Replacements in a minibinder against a fungal TauD/TfdA-like domain-containing protein

Target sequence: MAVVHDAPDPAINGSPSRPPLQPTGILDGIHHVDLTPVIGREFPTARLADWIHAPNADELLKELAYIISSRGVVFFRSQDNLTNEMQKRLMQRLGELSGKPADSTLHIHPVLNTSSNVAQDRDPDQEISTISSSLIRQLGSYRSAESGLSGKKQTSTGSWHSDIGYEVVPADYTSLRLTQLPTTGGDTLWASGYEIYDRISPPYQKFLEGLTATFGRPDFLAAVQSHGYELYSQPRGSPQNVGGALTAVHPVVRTNPVTGWRSVYPVGQNARFINGVTAEESESLLQWFKALLIHNHDVQVRFRWQNVNDVAIWDNRCTFHTATYDFDGLGERSGNRAVGIGEEPYFDPASQSRREALAGQAIGSPFKDGQDPGGLGMRVGV

Starting binder: MTYAERMFEIFMEIRDLEYDDFKEEEKKFEKEGFDSPEYKKLKRKYERFEEDFEDEVRQYFGS

In silico complex, binder last:
Amino acid sequence: MAVVHDAPDPAINGSPSRPPLQPTGILDGIHHVDLTPVIGREFPTARLADWIHAPNADELLKELAYIISSRGVVFFRSQDNLTNEMQKRLMQRLGELSGKPADSTLHIHPVLNTSSNVAQDRDPDQEISTISSSLIRQLGSYRSAESGLSGKKQTSTGSWHSDIGYEVVPADYTSLRLTQLPTTGGDTLWASGYEIYDRISPPYQKFLEGLTATFGRPDFLAAVQSHGYELYSQPRGSPQNVGGALTAVHPVVRTNPVTGWRSVYPVGQNARFINGVTAEESESLLQWFKALLIHNHDVQVRFRWQNVNDVAIWDNRCTFHTATYDFDGLGERSGNRAVGIGEEPYFDPASQSRREALAGQAIGSPFKDGQDPGGLGMRVGV
Amino acid sequence: MTYAERMFEIFMEIRDLEYDDFKEEEKKFEKEGFDSPEYKKLKRKYERFEEDFEDEVRQYFGS
């Protein structure tokens, strides 16, 4: 009965290899809506293709990378001129312009085996993940559906996650472009890992900053290998993302290299356990992080996909997301996703929380903390 | 067949094979019954695989 996992000596106290970006304001004049005070920005009329092909594309996309990493997720409507190839290039450029390692590229799924059990054609779809409600509907047509586990509606906890946490070098930016929409339903939700960190008390923040978590997919990996399928063993967007282990150790609190802000990271099924604590403590902490994200609606943003080629772009280093599966009988939902690979996660002890950073930028509160003039000043909350 | 369709088939092939292995192991308990601690451990292991696998498929193809 193991109650504690060995924690490798993590590079939790990493020195960032690059300074955070400083915003220039070059996109401030573009029509946009901040969807919540914490998370989400929509660009209702902007065209990504125009930015990608502009003479000053690098300046525009570098600012976009900062905005995504500070707002968590950004949205664009009706991107009819955005191809899969442009989507892939955009994800690569956002990472490059915000300083990712030169050898970090795009994600390829580990089950894509090049020689024995998948197509061998040089296929650009290896770096595009296709979502398909019509494929999902086929889950019930296989003999293993007799197990009965797939018959229940999704519970309230959902499938909240960030992408690619099982890799040594996980995801930075993801884009999703929906090409087919149901009549209604199929919204996506995102939640702020920055705000979750800020809602944890200082003693607990200090405690968590000393911890790592193990990420992985051991059951799936074991099944793939036990049945003679080879995992894609070549680099999956980083020279460090190789082989079939599909397990990695990451800090519980990470510093976003683009903003310099702290975020809680281990949320979702890829976050298997927290190292250096008992198994019960690990389960409790992981459930607590999920509860902070689920039960605090003001750390979330919900996006209603309205038009074909609506696009969402998010930073996996500071957000979690989940789909909804509420559109049975209302039409199909399909789309294309590209995922960038960033850097090894680290915690910088000199970094700030989002709340600290924004307080240093405050526009002019009429009072400081603890100097409330008679209790009639500004109110927090309701 | 598209690349996504082929990937989905591979995922489902793995799920079907794991199901077949579970059913084959389940036969070993027909005489001693399905209430033993050993059988319950086998079944919980398969159920965890099913949950993990369904999450992976829904995240990859249903996000």
């Amino acid at each position: 009965m193991a109650v504690v996992h060995d924690a490798p000596d993590p590079a939790i106290n990493g020195s960032p290899s690059r300074p955070p970006l400083q915003p220039t304001g070059i996109l401030d004049g573009i029509h946009h809506v901040d969807l919540t005070p914490v998370i989400g920005r929509e660009f209702p009329t902007a065209r990504l293709a125009d930015w990608i092909h502009a003479p000053n594309a690098d300046e525009l996309l570098k600012e976009l990378a900062y905005i995504i990493s500070s707002r968590g997720v950004v949205f664009f409507r009706s991107q009819d001129n955005l191809t899969n190839e442009m989507q892939k290039r955009l994800m690569q450029r956002l990472g490059e312009l915000s300083g990712k390692p030169a050898d970090s590229t795009l994600h390829i799924h580990p089950v894509l085996n090049t020689s024995s059990n998948v197509a061998q054609d040089r296929d650009p779809d290896q770096e595009i993940s296709t979502i398909s409600s019509s494929l999902i509907r086929q889950l019930g047509s296989y003999r293993s559906a007799e197990s009965g586990l797939s018959g229940k509606k999704q519970t309230s906890t959902g499938s909240w996650h960030s992408d690619i946490g099982y890799e040594v070098v996980p995801a930075d930016y993801t884009s999703l472009r929906l090409t087919q929409l149901p009549t209604t339903g199929g919204d996506t939700l995102w939640a702020s890992g920055y705000e979750i960190y800020d809602r944890i008390s200082p003693p607990y923040q200090k405690f968590l900053e000393g911890l790592t978590a193990t990420f992985g997919r051991p059951d799936f990996l074991a099944a793939v290998q036990s049945h003679g399928y080879e995992l894609y063993s070549q680099p999956r967007g980083s020279p460090q993302n190789v082989g079939g282990a599909l397990t990695a150790v990451h800090p519980v609190v990470r510093t976003n290299p683009v903003t310099g802000w702290r975020s809680v990271y281990p949320v979702g099924q890829n976050a298997r356990f927290i190292n250096g604590v008992t198994a019960e403590e690990s389960e409790s902490l992981l459930q607590w992080f999920k509860a902070l994200l689920i039960h605090n609606h003001d750390v979330q943003v919900r996006f209603r996909w309205q038009n074909v080629n609506d696009v969402a772009i998010w930073d996996n280093r500071c957000t979690f997301h989940t789909a909804t599966y509420d559109f049975d009988g209302l039409g199909e939902r399909s789309g294309n996703r590209a995922v960038g690979i960033g850097e090894e996660p680290y915690f910088d002890p000199a970094s700030q929380s989002r709340r600290e950073a924004l307080a240093g930028q405050a526009i002019g509160s009429p009072f400081k903390d603890g100097q409330d003039p008679g209790g009639l000043g500004m109110r927090v909350g309701v | 067949m598209t690349y996504a369709e082929r990937m989905f088939e591979i995922f489902m092939e793995i799920r079907d094979l794991e199901y077949d292995d579970f059913k084959e192991e389940e036969k070993k308990f027909e005489k001693e019954g399905f209430d033993s601690p050993e059988y319950k451990k086998l079944k919980r292991k398969y159920e965890r695989f099913e949950e993990d696998f369904e999450d992976e498929v829904r995240q990859y193809f249903g996000s």

The site included a hydrophobic patch (L135, I136, L139), a helical stretch from D219 to H227, and loops bearing H109, R143, R217 and Y229. The binder lay against it with two helices. Its residues run from 1 to 63, and every higher number here belongs to the target. All structures and binding outcomes came from computer prediction, not experiment.

The first step, R6K, I10L and E13D in helix 1, scored below the parent sequence. Position 6 had no steady contact either way, and L10 kept Y229 while adding V111. The shorter D13 lost the glutamate's hydrogen bond to the target's Y229, a plausible cost.

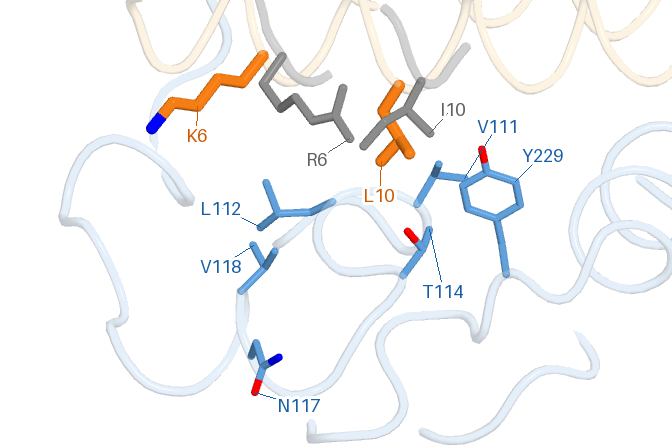
I10L and R6K near target V111, L112 and Y229, with old side chains gray, new ones orange and target residues blue. Each close-up shows one of several predicted models, with close polar atoms joined by dashes; only those that persist from model to model count as bonds in the text.

F11Y, E13R and E50Q also scored below the parent sequence. Y11 hydrogen-bonded to H109 but gave up V111, R13 only grazed Y229, and Q50 traded packing on S147 and L149 for G148 and bonds to the target backbone. The new polar contacts apparently did not cover the losses.

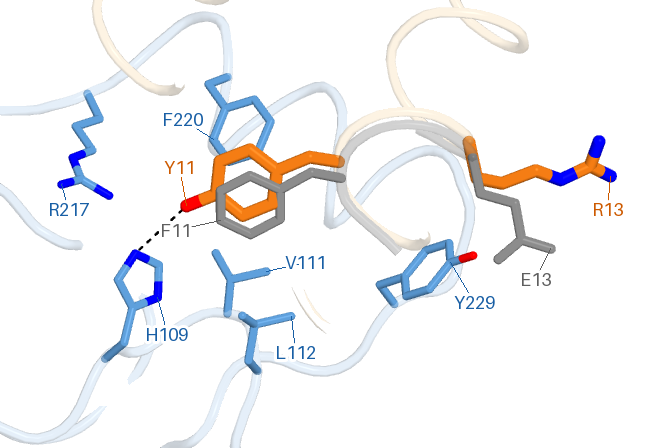
F11Y and E13R with target H109, V111, F220 and Y229.

With R15H and Q59H, the score fell far below that of the parent sequence. R15 had rested on S144, while Q59, in helix 2, had packed on H161 and bonded to Q269. The variant could not be placed reliably, so neither histidine could be singled out.

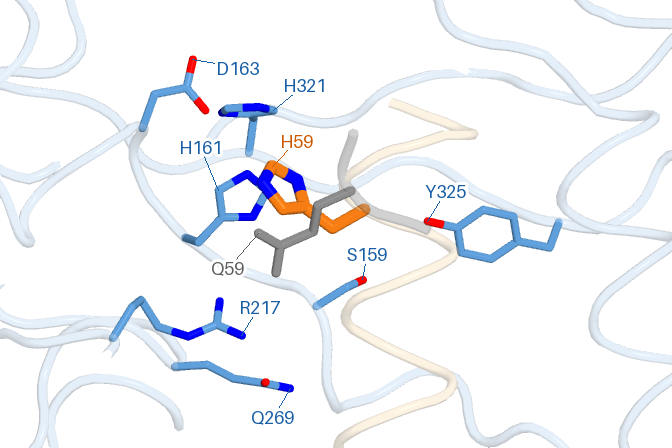
Q59H among target H161, D163, R217 and Q269.

I10S, D16W, E51G and G62W together scored far below the parent sequence, again without a trustworthy pose. The set removed I10's packing on Y229 and D16's salt bridge to R143. It also put a helix-weakening glycine at 51 and a bulky ring at 62, whose backbone had bonded to R333. Any of these could have contributed.

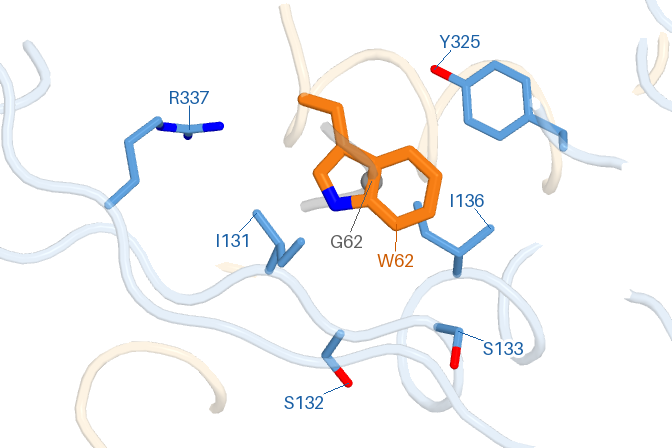
G62W near target S132, I136 and Y325, with the variant laid onto the earlier design's pose.

Next came Y3W, M12E, Y19T and Y60Q, which landed far below the parent sequence. W3 lost L112, the charged E12 lost most of methionine's packing on L139 and Y142, and T19 no longer reached the R143 to E146 stretch. Q60 kept a backbone bond to R337 but left H109 and S129. Losing so much packing at once probably explained the drop.

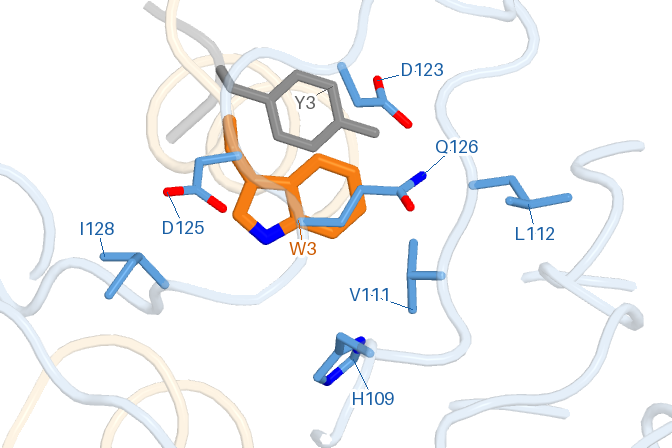
Y3W beside target L112, D125 and Q126.

The pair E5Q and D16E scored below the parent sequence. Position 5 merely brushed L135 in both forms. E16 bonded to Y142 but lost the aspartate's salt bridge to R143 and hydrogen bonds to S144, suggesting that length mattered here as well as charge.

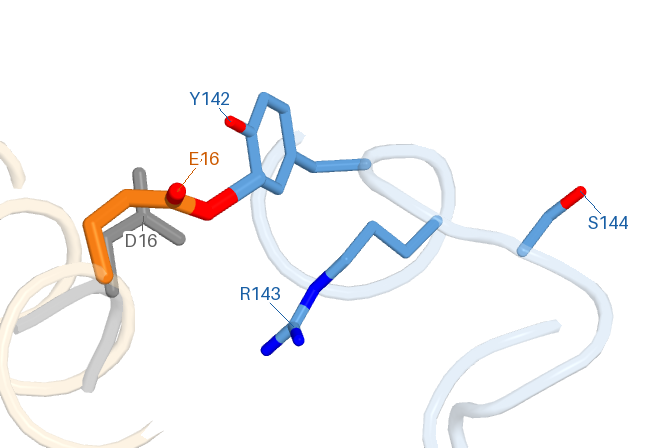
D16E with target Y142, R143 and S144.

M7K with R58Y scored above the parent sequence, and both were carried forward. R58 had packed only on Y325, whereas Y58 also covered I136 and L139 and hydrogen-bonded to the K152 backbone. An aromatic ring suits that hydrophobic patch and may have supplied the gain, although position 7 also changed partners, from H109 to L112.

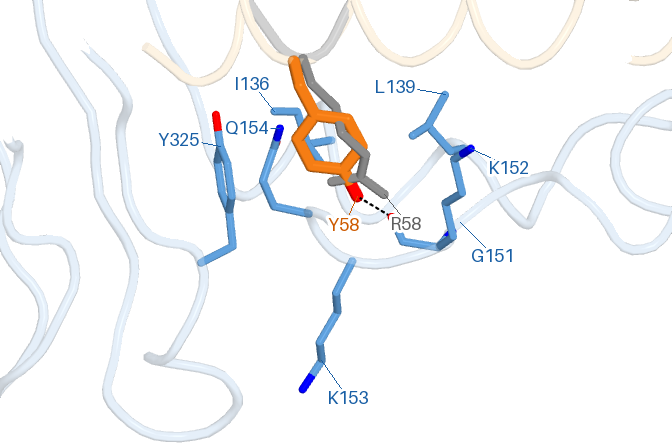
R58Y with target I136, L139, K152 and Y325.

E13K and F61Q dropped the score far below the new parent sequence. K13 lost the hydrogen bond to Y229. F61 had packed on L135 and I136 and paired its backbone with S132, but polar Q61 did neither, bonding through its backbone to R337 instead. The binder shifted, as might follow from losing a hydrophobic anchor.

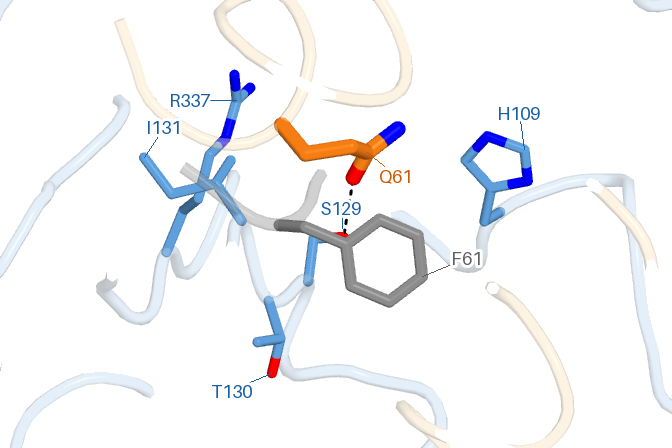
F61Q near target S129, I131 and R337, with the old binder laid onto the new pose.

M12A and E18T came in below the parent sequence. The small A12 kept Y142 but lost L139. T18 still touched A223 and hydrogen-bonded to H227, though it no longer packed on that histidine. Thinner packing was a likely cause.

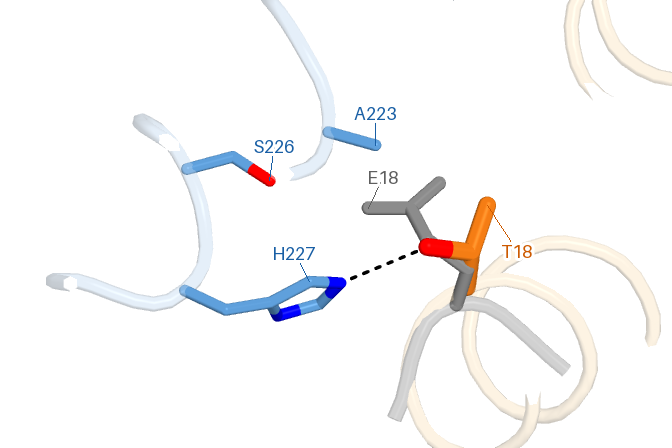
E18T with target A223, S226 and H227.

The step with E50T and E56W scored below the parent sequence. Position 50 stayed on L149. W56 spread over a broad surface including V111, Y166 and L221, but forfeited the glutamate's salt bridge to R217 and hydrogen bond to H109. Those polar partners seemed to matter more than added bulk.

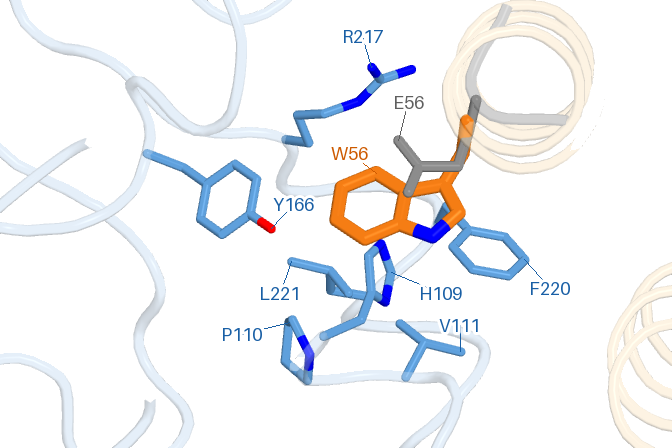
E56W among target H109, V111, Y166, R217 and F220.

R6Q, K7M, I10L and F61L scored far below the parent sequence. Q6 lost contact with D121, M7 stayed on L112, and L10 swapped L112 for V111. L61 retained all of phenylalanine's partners. These modest contact changes did not explain so large a fall.

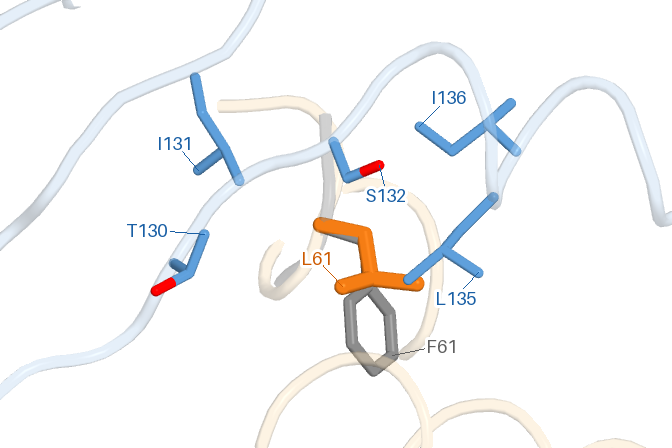
F61L with target S132, L135 and I136.

F8G plus E54D finished below the parent sequence. Glycine gave up nearly all of F8's packing on L135, Q138, L139 and Y142, and may have loosened helix 1. The shorter D54 lost contact with S150 and a hydrogen bond to the G151 backbone.

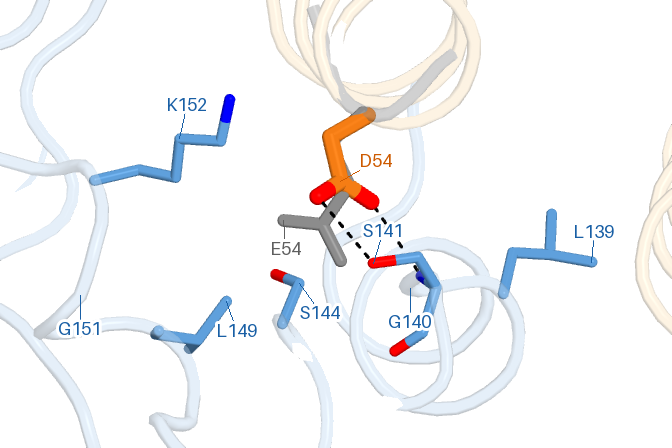
E54D near target S141, S144 and G151.

F8A, I10L, E18T and Q59E scored about level with the parent sequence and were not kept. A8 held only L135, L10 added V111, and T18 still bonded to H227. E59 exchanged the Q269 bond for a salt bridge to R217 and hydrogen bonds to N270 and the I164 backbone, despite lying near the acidic D163. Those gains may have offset the lost ring at position 8.

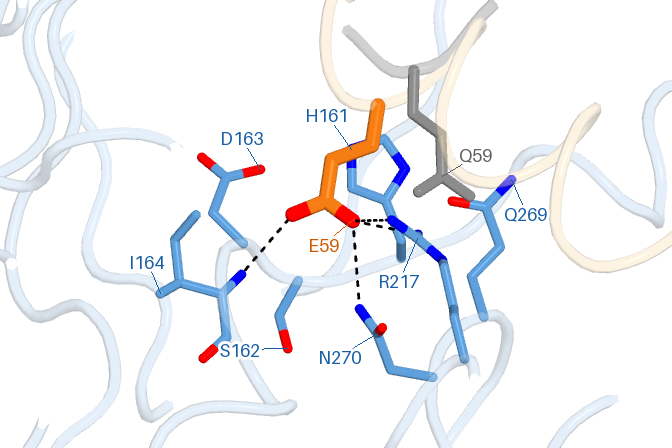
Q59E with target D163, I164, R217 and N270.

Y46Q, Q59E and S63N lifted the score above the parent sequence, and all three were retained. Y46 had hardly met the target, and Q46 made no steady contact. E59 again engaged R217, I164 and N270. The terminal N63 kept its backbone bond to R333 and traded a bond to R337 for one to H321. Pairing an acid with R217 looked helpful, though it was never tested alone.

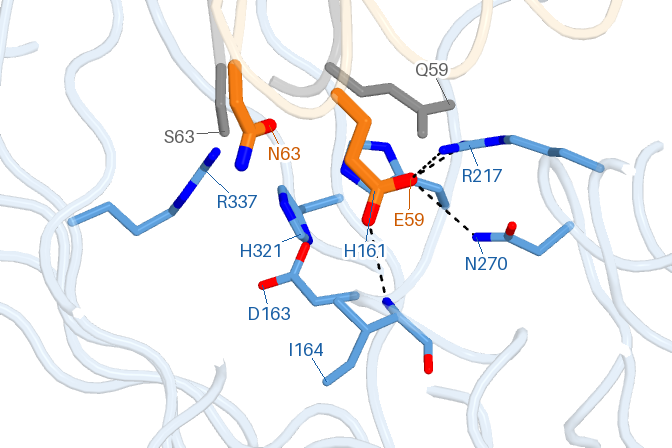
Q59E and S63N with target R217, N270, H321 and R337.

E18M, K23I and E54D scored far below the updated parent sequence. M18 stayed on A223 but lost the hydrogen bond to H227, which threonine had preserved. I23 gave up a marginal contact with E146, and D54 withdrew from K153 and most of L149. Losses on both helices may have added up.

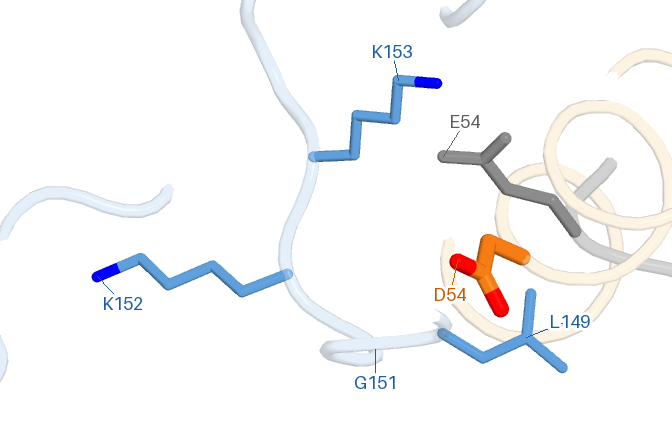
E54D beside target L149, K152 and K153.

With E13R, L17Q, D21T and E51K, the design scored above the parent sequence, and the set was kept. R13 packed on Y229 without hydrogen-bonding to it, but Q17 supplied such a bond while keeping leucine's contact with H227. That handover may explain why replacing E13 was tolerated here, unlike in earlier steps. T21 only skimmed H227, as the aspartate had, and position 51 still had no steady partner.

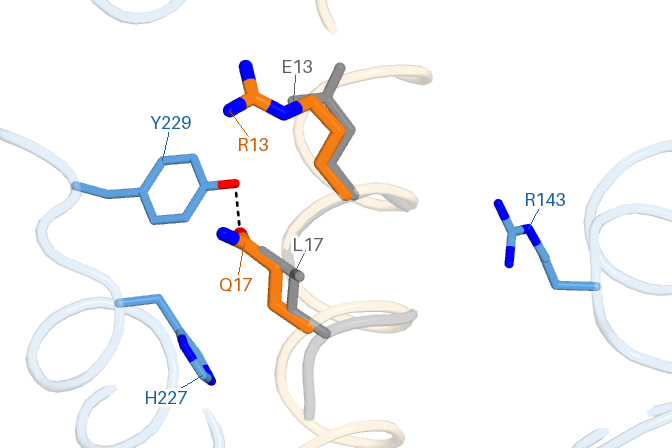
L17Q and E13R with target R143, H227 and Y229.

This was the best design overall, and it scored far above the start, with a confidently predicted interface. It carried M7K, E13R, L17Q, D21T, Y46Q, E51K, R58Y, Q59E and S63N.

Final binder: MTYAERKFEIFMRIRDQEYDTFKEEEKKFEKEGFDSPEYKKLKRKQERFEKDFEDEVYEYFGN

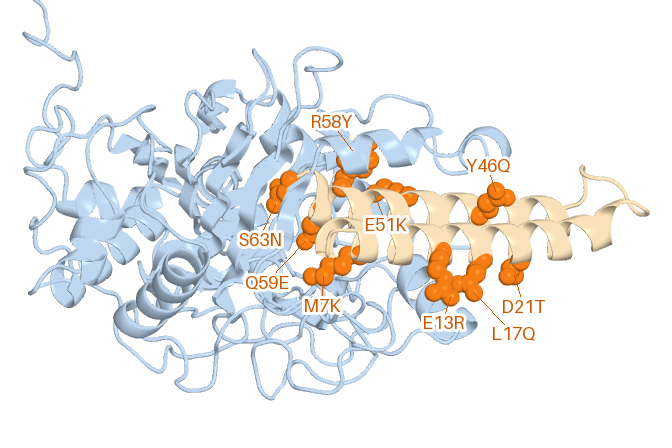
The final complex, with the target pale blue, the binder pale orange and side chains that differ from the start as orange spheres.

Most replacements came in groups, so the lessons are inferences. The predictions favored large hydrophobic side chains over the target's L135, I136 and L139, supplied by binder F8, M12, Y58 and F61. They also favored keeping F11 and Y60 against H109 and L112, while F49 and F53 covered F220 throughout without being tested.

Around that core, the predictions favored specific polar partners: glutamates at 56 and 59 for R217, a short aspartate at 16 for R143, a hydrogen-bonding side chain at 18 for H227, and one at 13 or 17 for Y229. In the best design, K7 also paired with D123, and the backbone of residues 59 and 61 to 63 bonded to R337, S132, Y325 and R333.

The changes to avoid, on these predictions, were shrinking the hydrophobic anchors or making them polar, shortening E54, lengthening D16, and giving up a salt bridge for bulk. Even conservative replacements appeared in poorly scoring designs, so similar chemistry was no guarantee of similar predicted binding.